Student: The target is the regulatory protein ArsR from Fluviicola: MGAKKKHIFKHETNRNAELGLIVSASARIEILEYLDNHQIMNIPMLEQFIPLHKKTLNHHVSLIERCGLIKGYYLGNTYFWSKNEDMLEEWDKIRWSFTT

The starting nanobody, numbered sequentially along its chain, is: QVQLQESGGGLVQAGGSLRLSCTTSGFDPNNYLMSWFRQAPGEEREFVGAIIWSIGVTDYADSVKGRFTISRDNAKNTFYLQMNSLKTEDTAVYYCAAVRLSRLSRPIPGNMEYWGQGTQVTVSS

Here is the predicted structure of the unmutated complex.
């Protein structure tokens, strides 16, 4: 979805389309389900669970972060992500894609 | 009802050791960052250290690294602050605190959801 087209449609419709794109890749669904089950993640944790290179995992996590579903913070020298509690409704909208 | 309860404070000589406990109830600690803060007379509360309960990852303020250790006991819903090589500047009221991982951006007092009542630690020279 391009930035110019955001103003043609209702905000909610654009948001739903963005969420649809996020769950259109198996890797992102697995990352989201992991976080839903474990409450916190970083790249090393995902590498132990999902058989993808860290560069690929970072790419997918960055897309999820840009849509607002997760937020990150440092604890010490390590960067972690957790669910963005402001986006619980959006999490509910995508949970259908999870296998558990 | 959420409760955090500190214990183990007291008077100790410089160079000594003390272990604080924080017993939790009313929430699942696996979804939380658990933290210790302290407040010396006339000062603002400052971060001491934290643990991500579910995975055991810890972080510490530079002033206490190497001297203080945080651990937890899942069976007792309790986490600890082991304080070694205590200095007079460690004198403060120590507080345990908690915040949901989904709300945490930085471990500062303003981001904490729950606080204990505090326990006094006094380090004499």
């Amino acid at each position: 979805m391009g930035a110019k087209k955001k103003h043609i449609f209702k905000h909610e419709t654009n948001r739903n389309a963005e969420l649809g794109l996020i769950v259109s890749a198996s890797a992102r669904i697995e990352i989201l389900e992991y976080l839903d089950n474990h409450q916190i993640m970083n790249i090393p944790m995902l590498e132990q669970f999902i058989p993808l290179h860290k560069k690929t995992l970072n790419h997918h996590v960055s897309l999820i972060e840009r849509c607002g579903l997760i937020k990150g913070y440092y604890l010490g020298n390590t960067y972690f992500w957790s669910k963005n509690e402001d986006m619980l409704e959006e999490w509910d909208k995508i949970r259908w894609s999870f296998t558990t | 009802q959420v409760q955090l309860q500190e214990s183990g404070g007291g008077l100790v000589q410089a160079g000594g050791s003390l272990r604080l406990s924080c017993t939790t109830s009313g929430f699942d600690p696996n979804n939380y960052l658990m933290s210790w803060f302290r407040q010396a007379p006339g000062e603002e509360r400052e971060f001491v250290g934290a643990i991500i309960w579910s995975i055991g990852v810890t972080d510490y303020a530079d002033s206490v690294k190497g001297r203080f250790t945080i651990s937890r006991d899942n069976a007792k819903n309790t986490f600890y602050l082991q304080m070694n090589s205590l200095k007079t500047e460690d004198t403060a009221v120590y507080y345990c605190a908690a915040v949901r991982l989904s709300r945490l951006s930085r471990p500062i007092p303003g981001n904490m959801e729950y606080w204990g009542q505090g326990t006094q630690v006094t380090v004499s020279s």

Tutor: All the structures and binding outcomes here are computed, and none has been checked by experiment.

Student: What happens with binder arginine 100 to tyrosine and leucine 101 to phenylalanine, both in CDR3?

Tutor: Arg100 forms a salt bridge with target Glu85, while Leu101 touches target Ile40 and hydrogen-bonds through its backbone to target Ser82. The variant is predicted to bind much more weakly, with no reliable pose. Lost charge or added bulk could be responsible.

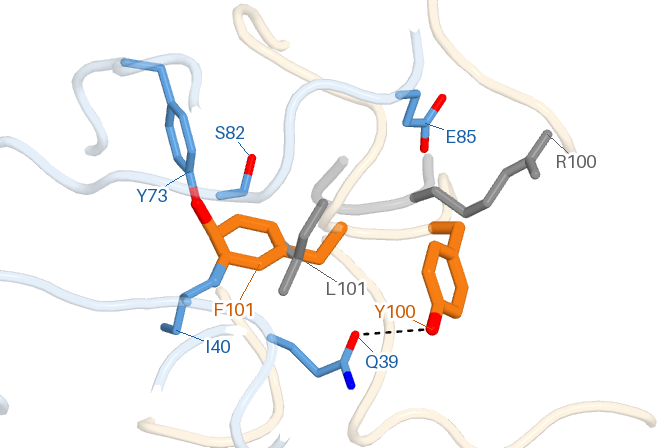
Arginine 100 to tyrosine and leucine 101 to phenylalanine, with old side chains gray, new ones orange, and target residues, including Ile40 and Glu85, blue. In every panel, a dashed line is a polar contact in that particular model; the text goes by what most predictions agree on, which may be fewer bonds.

Student: And serine 102 to glutamate with serine 105 to leucine, in the same loop?

Tutor: Ser102 hydrogen-bonds to target Glu85, and Ser105 grazes target Tyr73. The modelled interface deteriorates sharply, leaving the binder's placement uncertain. The new glutamate may repel Glu85.

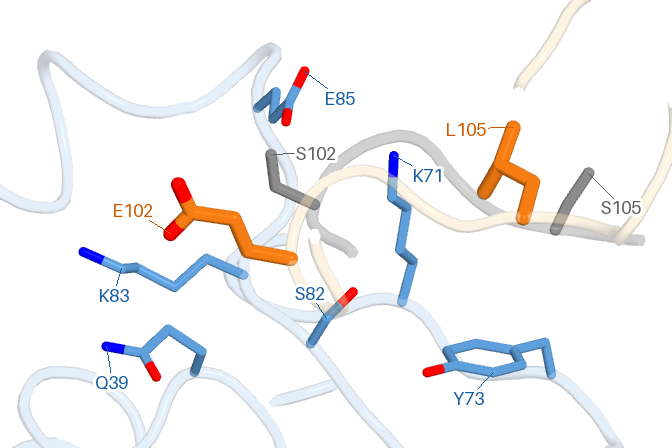
Serine 102 to glutamate and serine 105 to leucine, with target Tyr73 and Glu85.

Student: What about aspartate 59 to isoleucine, in CDR2, with serine 102 to aspartate?

Tutor: Asp59 touches target Leu75 and hydrogen-bonds to target Gly76's backbone; Ser102 bonds to target Glu85. This is predicted to be very harmful, and no dependable pose emerges. Isoleucine's side chain cannot hydrogen-bond, and an acid may again repel Glu85.

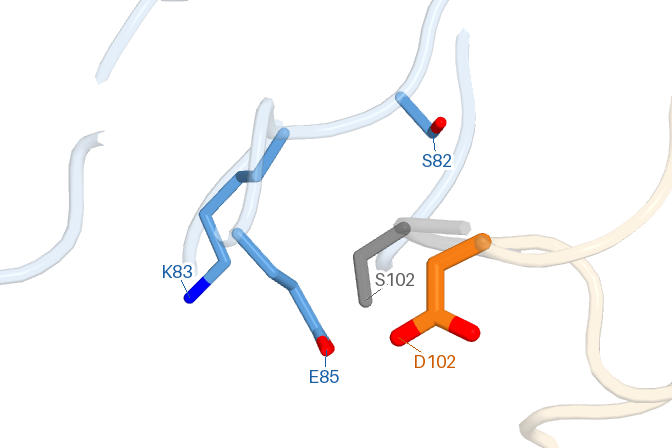
Serine 102 to aspartate, with target Ser82, Lys83 and Glu85.

Student: Leucine 101 to tryptophan and serine 105 to phenylalanine?

Tutor: Leu101 rests on target Ile40, and Ser105 brushes target Tyr73. The pair is expected to reduce affinity greatly. Without a trustworthy pose, crowding by the rings is only a guess.

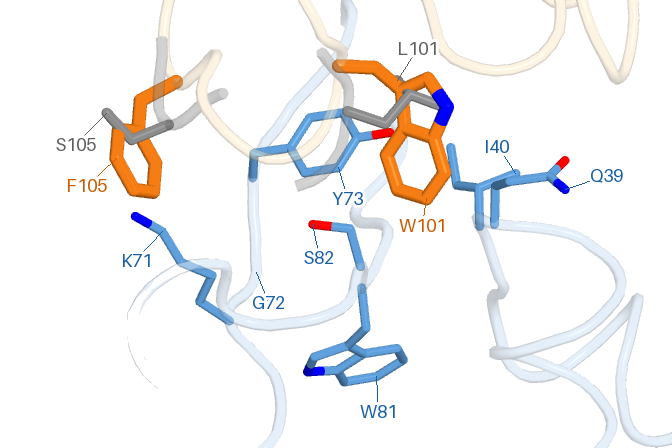
Leucine 101 to tryptophan and serine 105 to phenylalanine, with target Ile40 and Tyr73.

Student: Suppose serine 105 to phenylalanine comes with arginine 103 to leucine.

Tutor: Ser105 skims target Tyr73; Arg103 makes a salt bridge to target Glu85 and a backbone hydrogen bond to target Lys71. The modelled interface deteriorates. Leu103 keeps neither bond, which probably matters, and Phe105 hardly engages Tyr73.

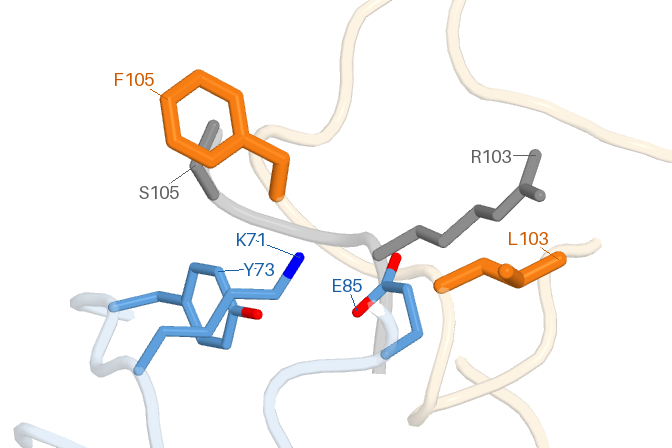
Arginine 103 to leucine and serine 105 to phenylalanine, with target Lys71, Tyr73 and Glu85.

Student: And arginine 103 to leucine with serine 54 to aspartate, in CDR2?

Tutor: Arg103 pairs with target Glu85, while Ser54 just reaches target His38 and Ile40. The variant is predicted to bind more weakly. Asp54 has no lasting contact, and Leu103 lies against Glu85, suggesting that contact alone cannot replace charge pairing.

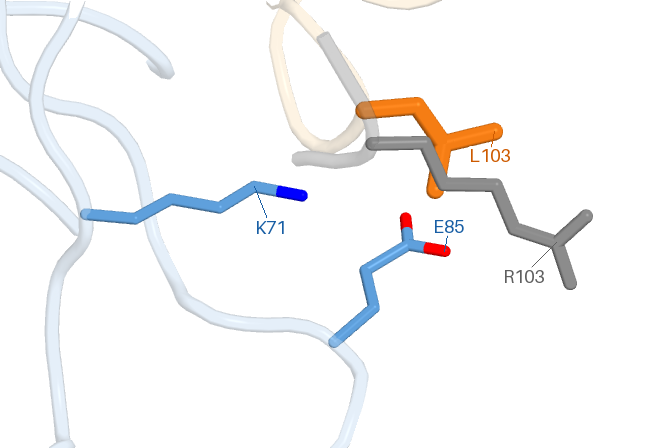
Arginine 103 to leucine, with target Lys71 and Glu85.

Student: How about isoleucine 55 to histidine, in CDR2, and serine 102 to alanine?

Tutor: Ile55 sits on target Ile40 and Phe80; Ser102 hydrogen-bonds to target Glu85. The combination is predicted to be harmful. His55 trades Phe80 for target Met45, Ala102 touches Glu85 without bonding, and binder Arg103 loses its bond to target Lys71. Any of these could contribute.

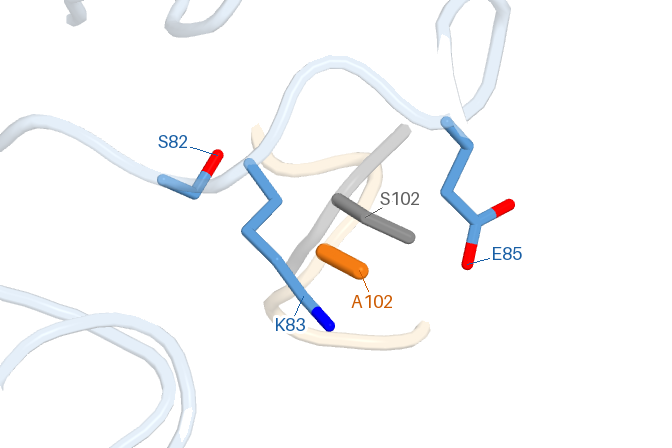
Serine 102 to alanine, with target Ser82, Lys83 and Glu85.

Student: Leucine 33 to arginine in CDR1, with leucine 104 to aspartate in CDR3?

Tutor: These leucines contact target Leu75 and Tyr73, respectively. Predicted binding is much weaker, with no credible pose. Charges probably suit these largely nonpolar partners poorly.

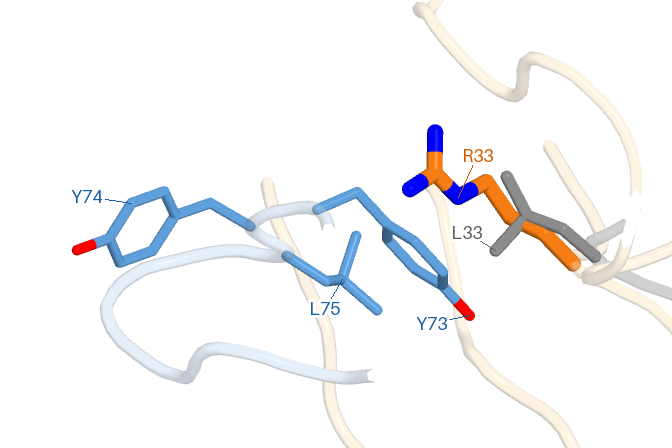
Leucine 33 to arginine, with target Tyr73, Tyr74 and Leu75.

Student: What about valine 57 to tyrosine, in CDR2, and serine 105 to glycine?

Tutor: Val57 touches target Phe80, and Ser105 grazes target Tyr73. The modelled interface improves, making this the best design so far. Tyr57 keeps Phe80, reaches target Leu75 and Thr78, and hydrogen-bonds to Thr78 and Leu75's backbone. Gly105 still only grazes Tyr73. Tyrosine's ring and hydroxyl plausibly outweigh two losses: binder Ser102's packing against target Glu85 and binder Arg103's bond to target Lys71.

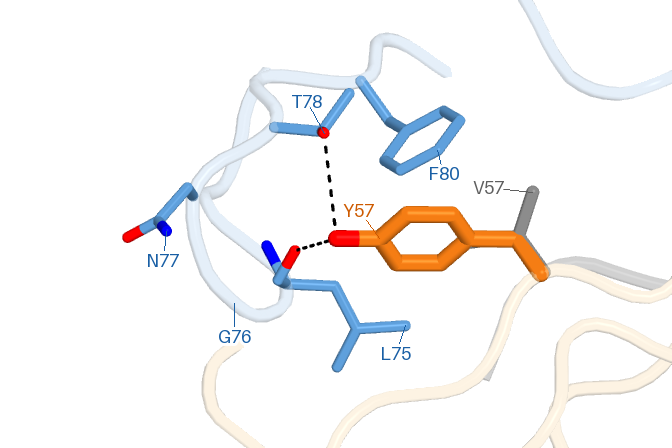
Valine 57 to tyrosine, with target Leu75, Thr78 and Phe80.

Student: Carrying both forward, what do isoleucine 52 to arginine, in CDR2, and arginine 100 to serine do?

Tutor: Ile52 nestles against target Ile40, Leu75 and Phe80; Arg100 now scarcely meets target Glu85. The substitutions are expected to reduce affinity severely, and the pose becomes uncertain. That hydrophobic patch may reject a long, charged side chain.

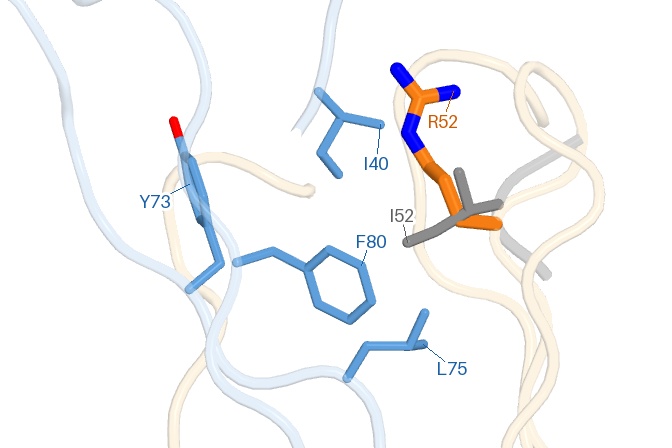
Isoleucine 52 to arginine, with target Ile40, Leu75 and Phe80.

Student: Leucine 101 to aspartate and leucine 104 to methionine?

Tutor: Leu101 now contacts target Gln39 and Ile40, and Leu104 target Tyr73. The variant is predicted to bind far more weakly. Asp101 retains only the backbone bond to target Ser82. Met104 meets target Ile40 and Phe80 and makes a backbone bond to Tyr73, while binder Ser102 regains packing against target Glu85. Losing the nonpolar contact at 101 may outweigh those gains.

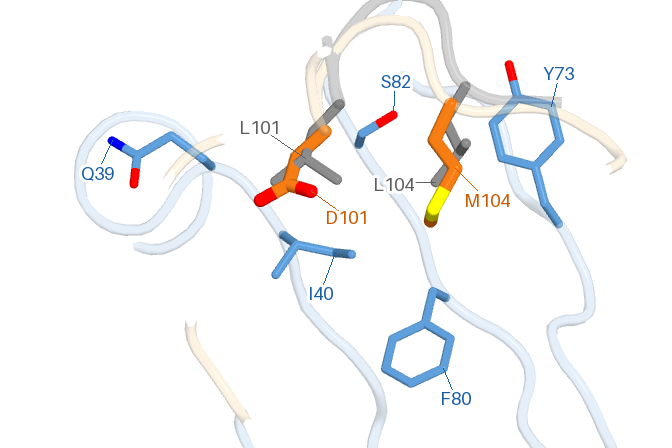
Leucine 101 to aspartate and leucine 104 to methionine, with target Ile40, Tyr73 and Phe80.

Student: And tyrosine 57 to valine with arginine 106 to glycine, in CDR3?

Tutor: Tyr57 engages target Leu75, Thr78 and Phe80; Arg106 has no stable target partner. The modelled interface deteriorates markedly. Val57 keeps only Phe80, and binder Leu101 loses target Gln39. This supports tyrosine's value, though Gly106, also without a partner, might loosen the loop.

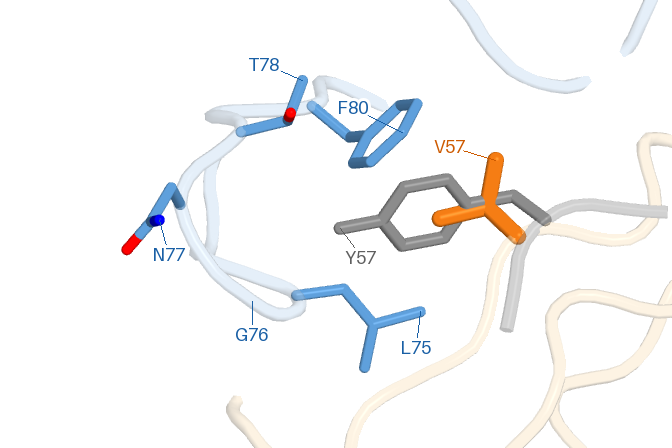
Tyrosine 57 to valine, with target Leu75, Thr78 and Phe80.

Student: Aspartate 59 to glutamine and leucine 104 to tryptophan?

Tutor: Asp59 contacts target Leu75 and Gly76, and Leu104 leans on target Tyr73. The pair is predicted to be very harmful. No reliable pose results; perhaps the larger side chains do not fit.

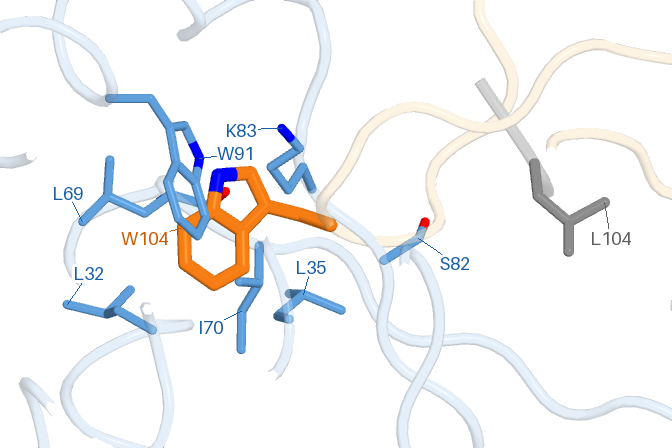
Leucine 104 to tryptophan, overlaid on the earlier design's pose, with target Leu69, Ile70 and Trp91.

Student: What of leucine 104 to isoleucine and glycine 105 to lysine?

Tutor: Both old residues touch target Tyr73, Gly105 only faintly. This is expected to reduce affinity. Ile104 keeps Tyr73 and adds target Leu75, but Lys105 sits near target Lys71, where the positive charges probably repel.

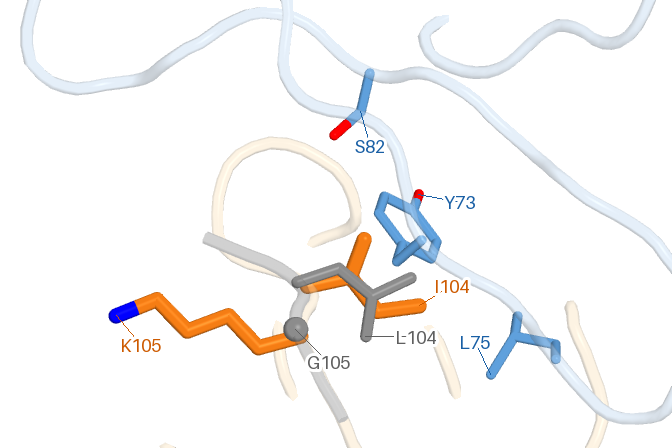
Leucine 104 to isoleucine and glycine 105 to lysine, with target Tyr73 and Leu75.

Student: Aspartate 59 to lysine with serine 102 to glutamate?

Tutor: Asp59 bonds to target Gly76, and Ser102 now bonds backbone to backbone with target Glu85. The variant is predicted to bind much more weakly and has no dependable pose. Every variant with an acid at 102 behaves this way, though none isolates it.

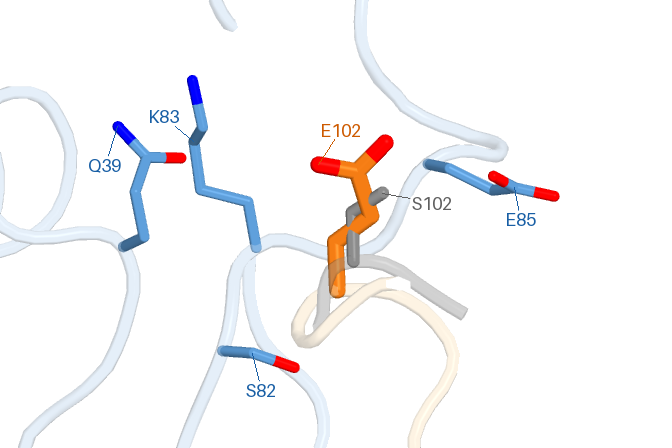
Serine 102 to glutamate, overlaid on the earlier design's pose, with target Lys83 and Glu85.

Student: How do arginine 103 to tyrosine and leucine 104 to valine fare?

Tutor: Arg103 forms its salt bridge with target Glu85, and Leu104 rests on target Tyr73. The modelled interface deteriorates. Val104 keeps Tyr73, and Tyr103 hydrogen-bonds to Glu85, probably an incomplete replacement for charge pairing.

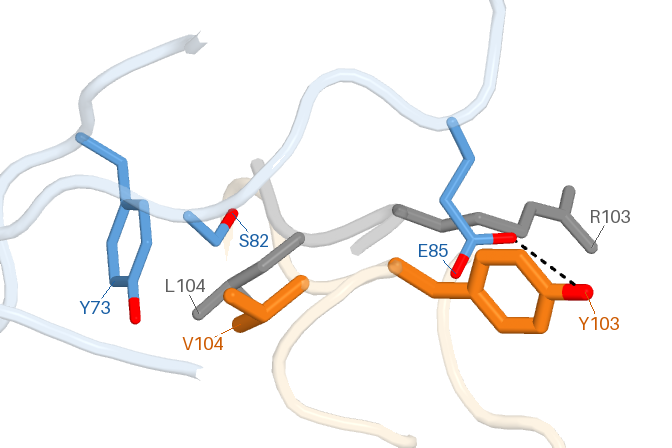
Arginine 103 to tyrosine and leucine 104 to valine, with target Tyr73 and Glu85.

Student: Arginine 100 to lysine and glycine 105 to threonine?

Tutor: The old residues merely brush target Glu85 and Tyr73, respectively. The variant is predicted to bind more tightly and becomes the best design so far. The new residues touch just as lightly, but binder Leu101 and Leu104 gain backbone hydrogen bonds to target Lys71, and binder Ser102 again packs against Glu85. The loop may settle more favorably.

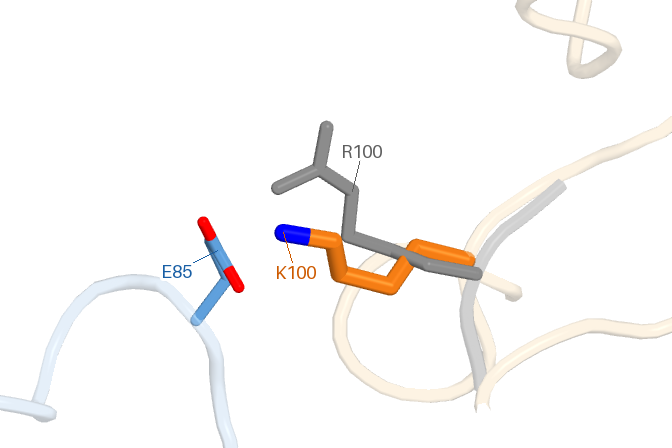
Arginine 100 to lysine, with target Glu85.

Student: Keeping those, what about isoleucine 52 to valine with isoleucine 108 to threonine, in CDR3?

Tutor: Ile52 contacts target Ile40, Leu75 and Phe80; Ile108 has no persistent target contact. The pair is expected to enhance affinity, and both are kept. Val52 touches only Ile40, Thr108 still has no partner, and binder Lys100 gains a salt bridge to target Glu85. That bridge may help, but the contacts do not reveal which substitution brings it about.

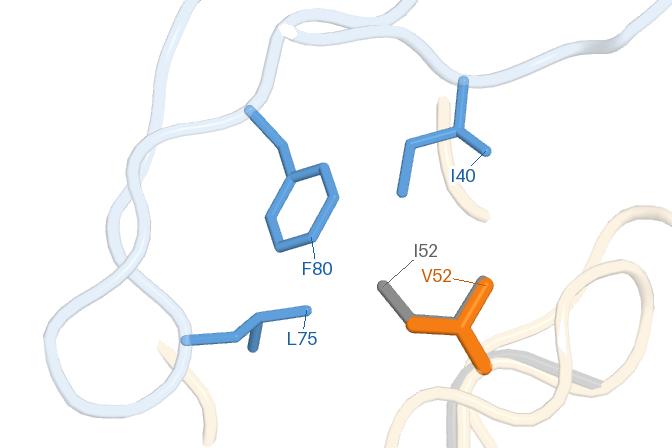
Isoleucine 52 to valine, with target Ile40, Leu75 and Phe80.

Student: Which design is best overall?

Tutor: The one carrying Val52, Tyr57, Lys100, Thr105 and Thr108. It has a confidently modelled interface and is predicted to bind much more tightly than the starting nanobody: QVQLQESGGGLVQAGGSLRLSCTTSGFDPNNYLMSWFRQAPGEEREFVGAIVWSIGYTDYADSVKGRFTISRDNAKNTFYLQMNSLKTEDTAVYYCAAVKLSRLTRPTPGNMEYWGQGTQVTVSS

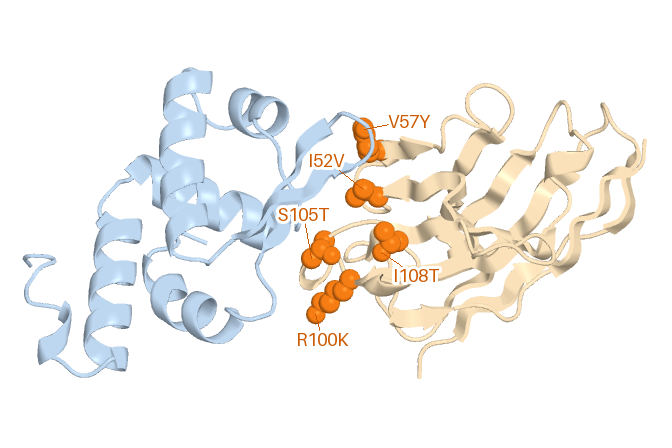
The final complex, with the target pale blue, the binder pale orange and side chains that differ from the start as orange spheres.

Student: So what does this target want from a binder?

Tutor: Because substitutions come in pairs, individual preferences are inferences. The predictions favor nonpolar side chains of modest size at binder positions 33, 52, 55, 101 and 104, covering target Ile40, Tyr73, Leu75 and Phe80. They favor tyrosine at binder 57, which both packs and hydrogen-bonds around target Leu75 and Thr78, and aspartate at binder 59, which bonds to target Gly76. Around target Glu85, they favor the binder's positive Lys100 and Arg103 and its small, hydrogen-bonding Ser102.

They argue against an acid at binder 102, an uncharged residue at 103, large rings at 101 or 104, charges against the hydrophobic patch, and lysine at 105 beside target Lys71.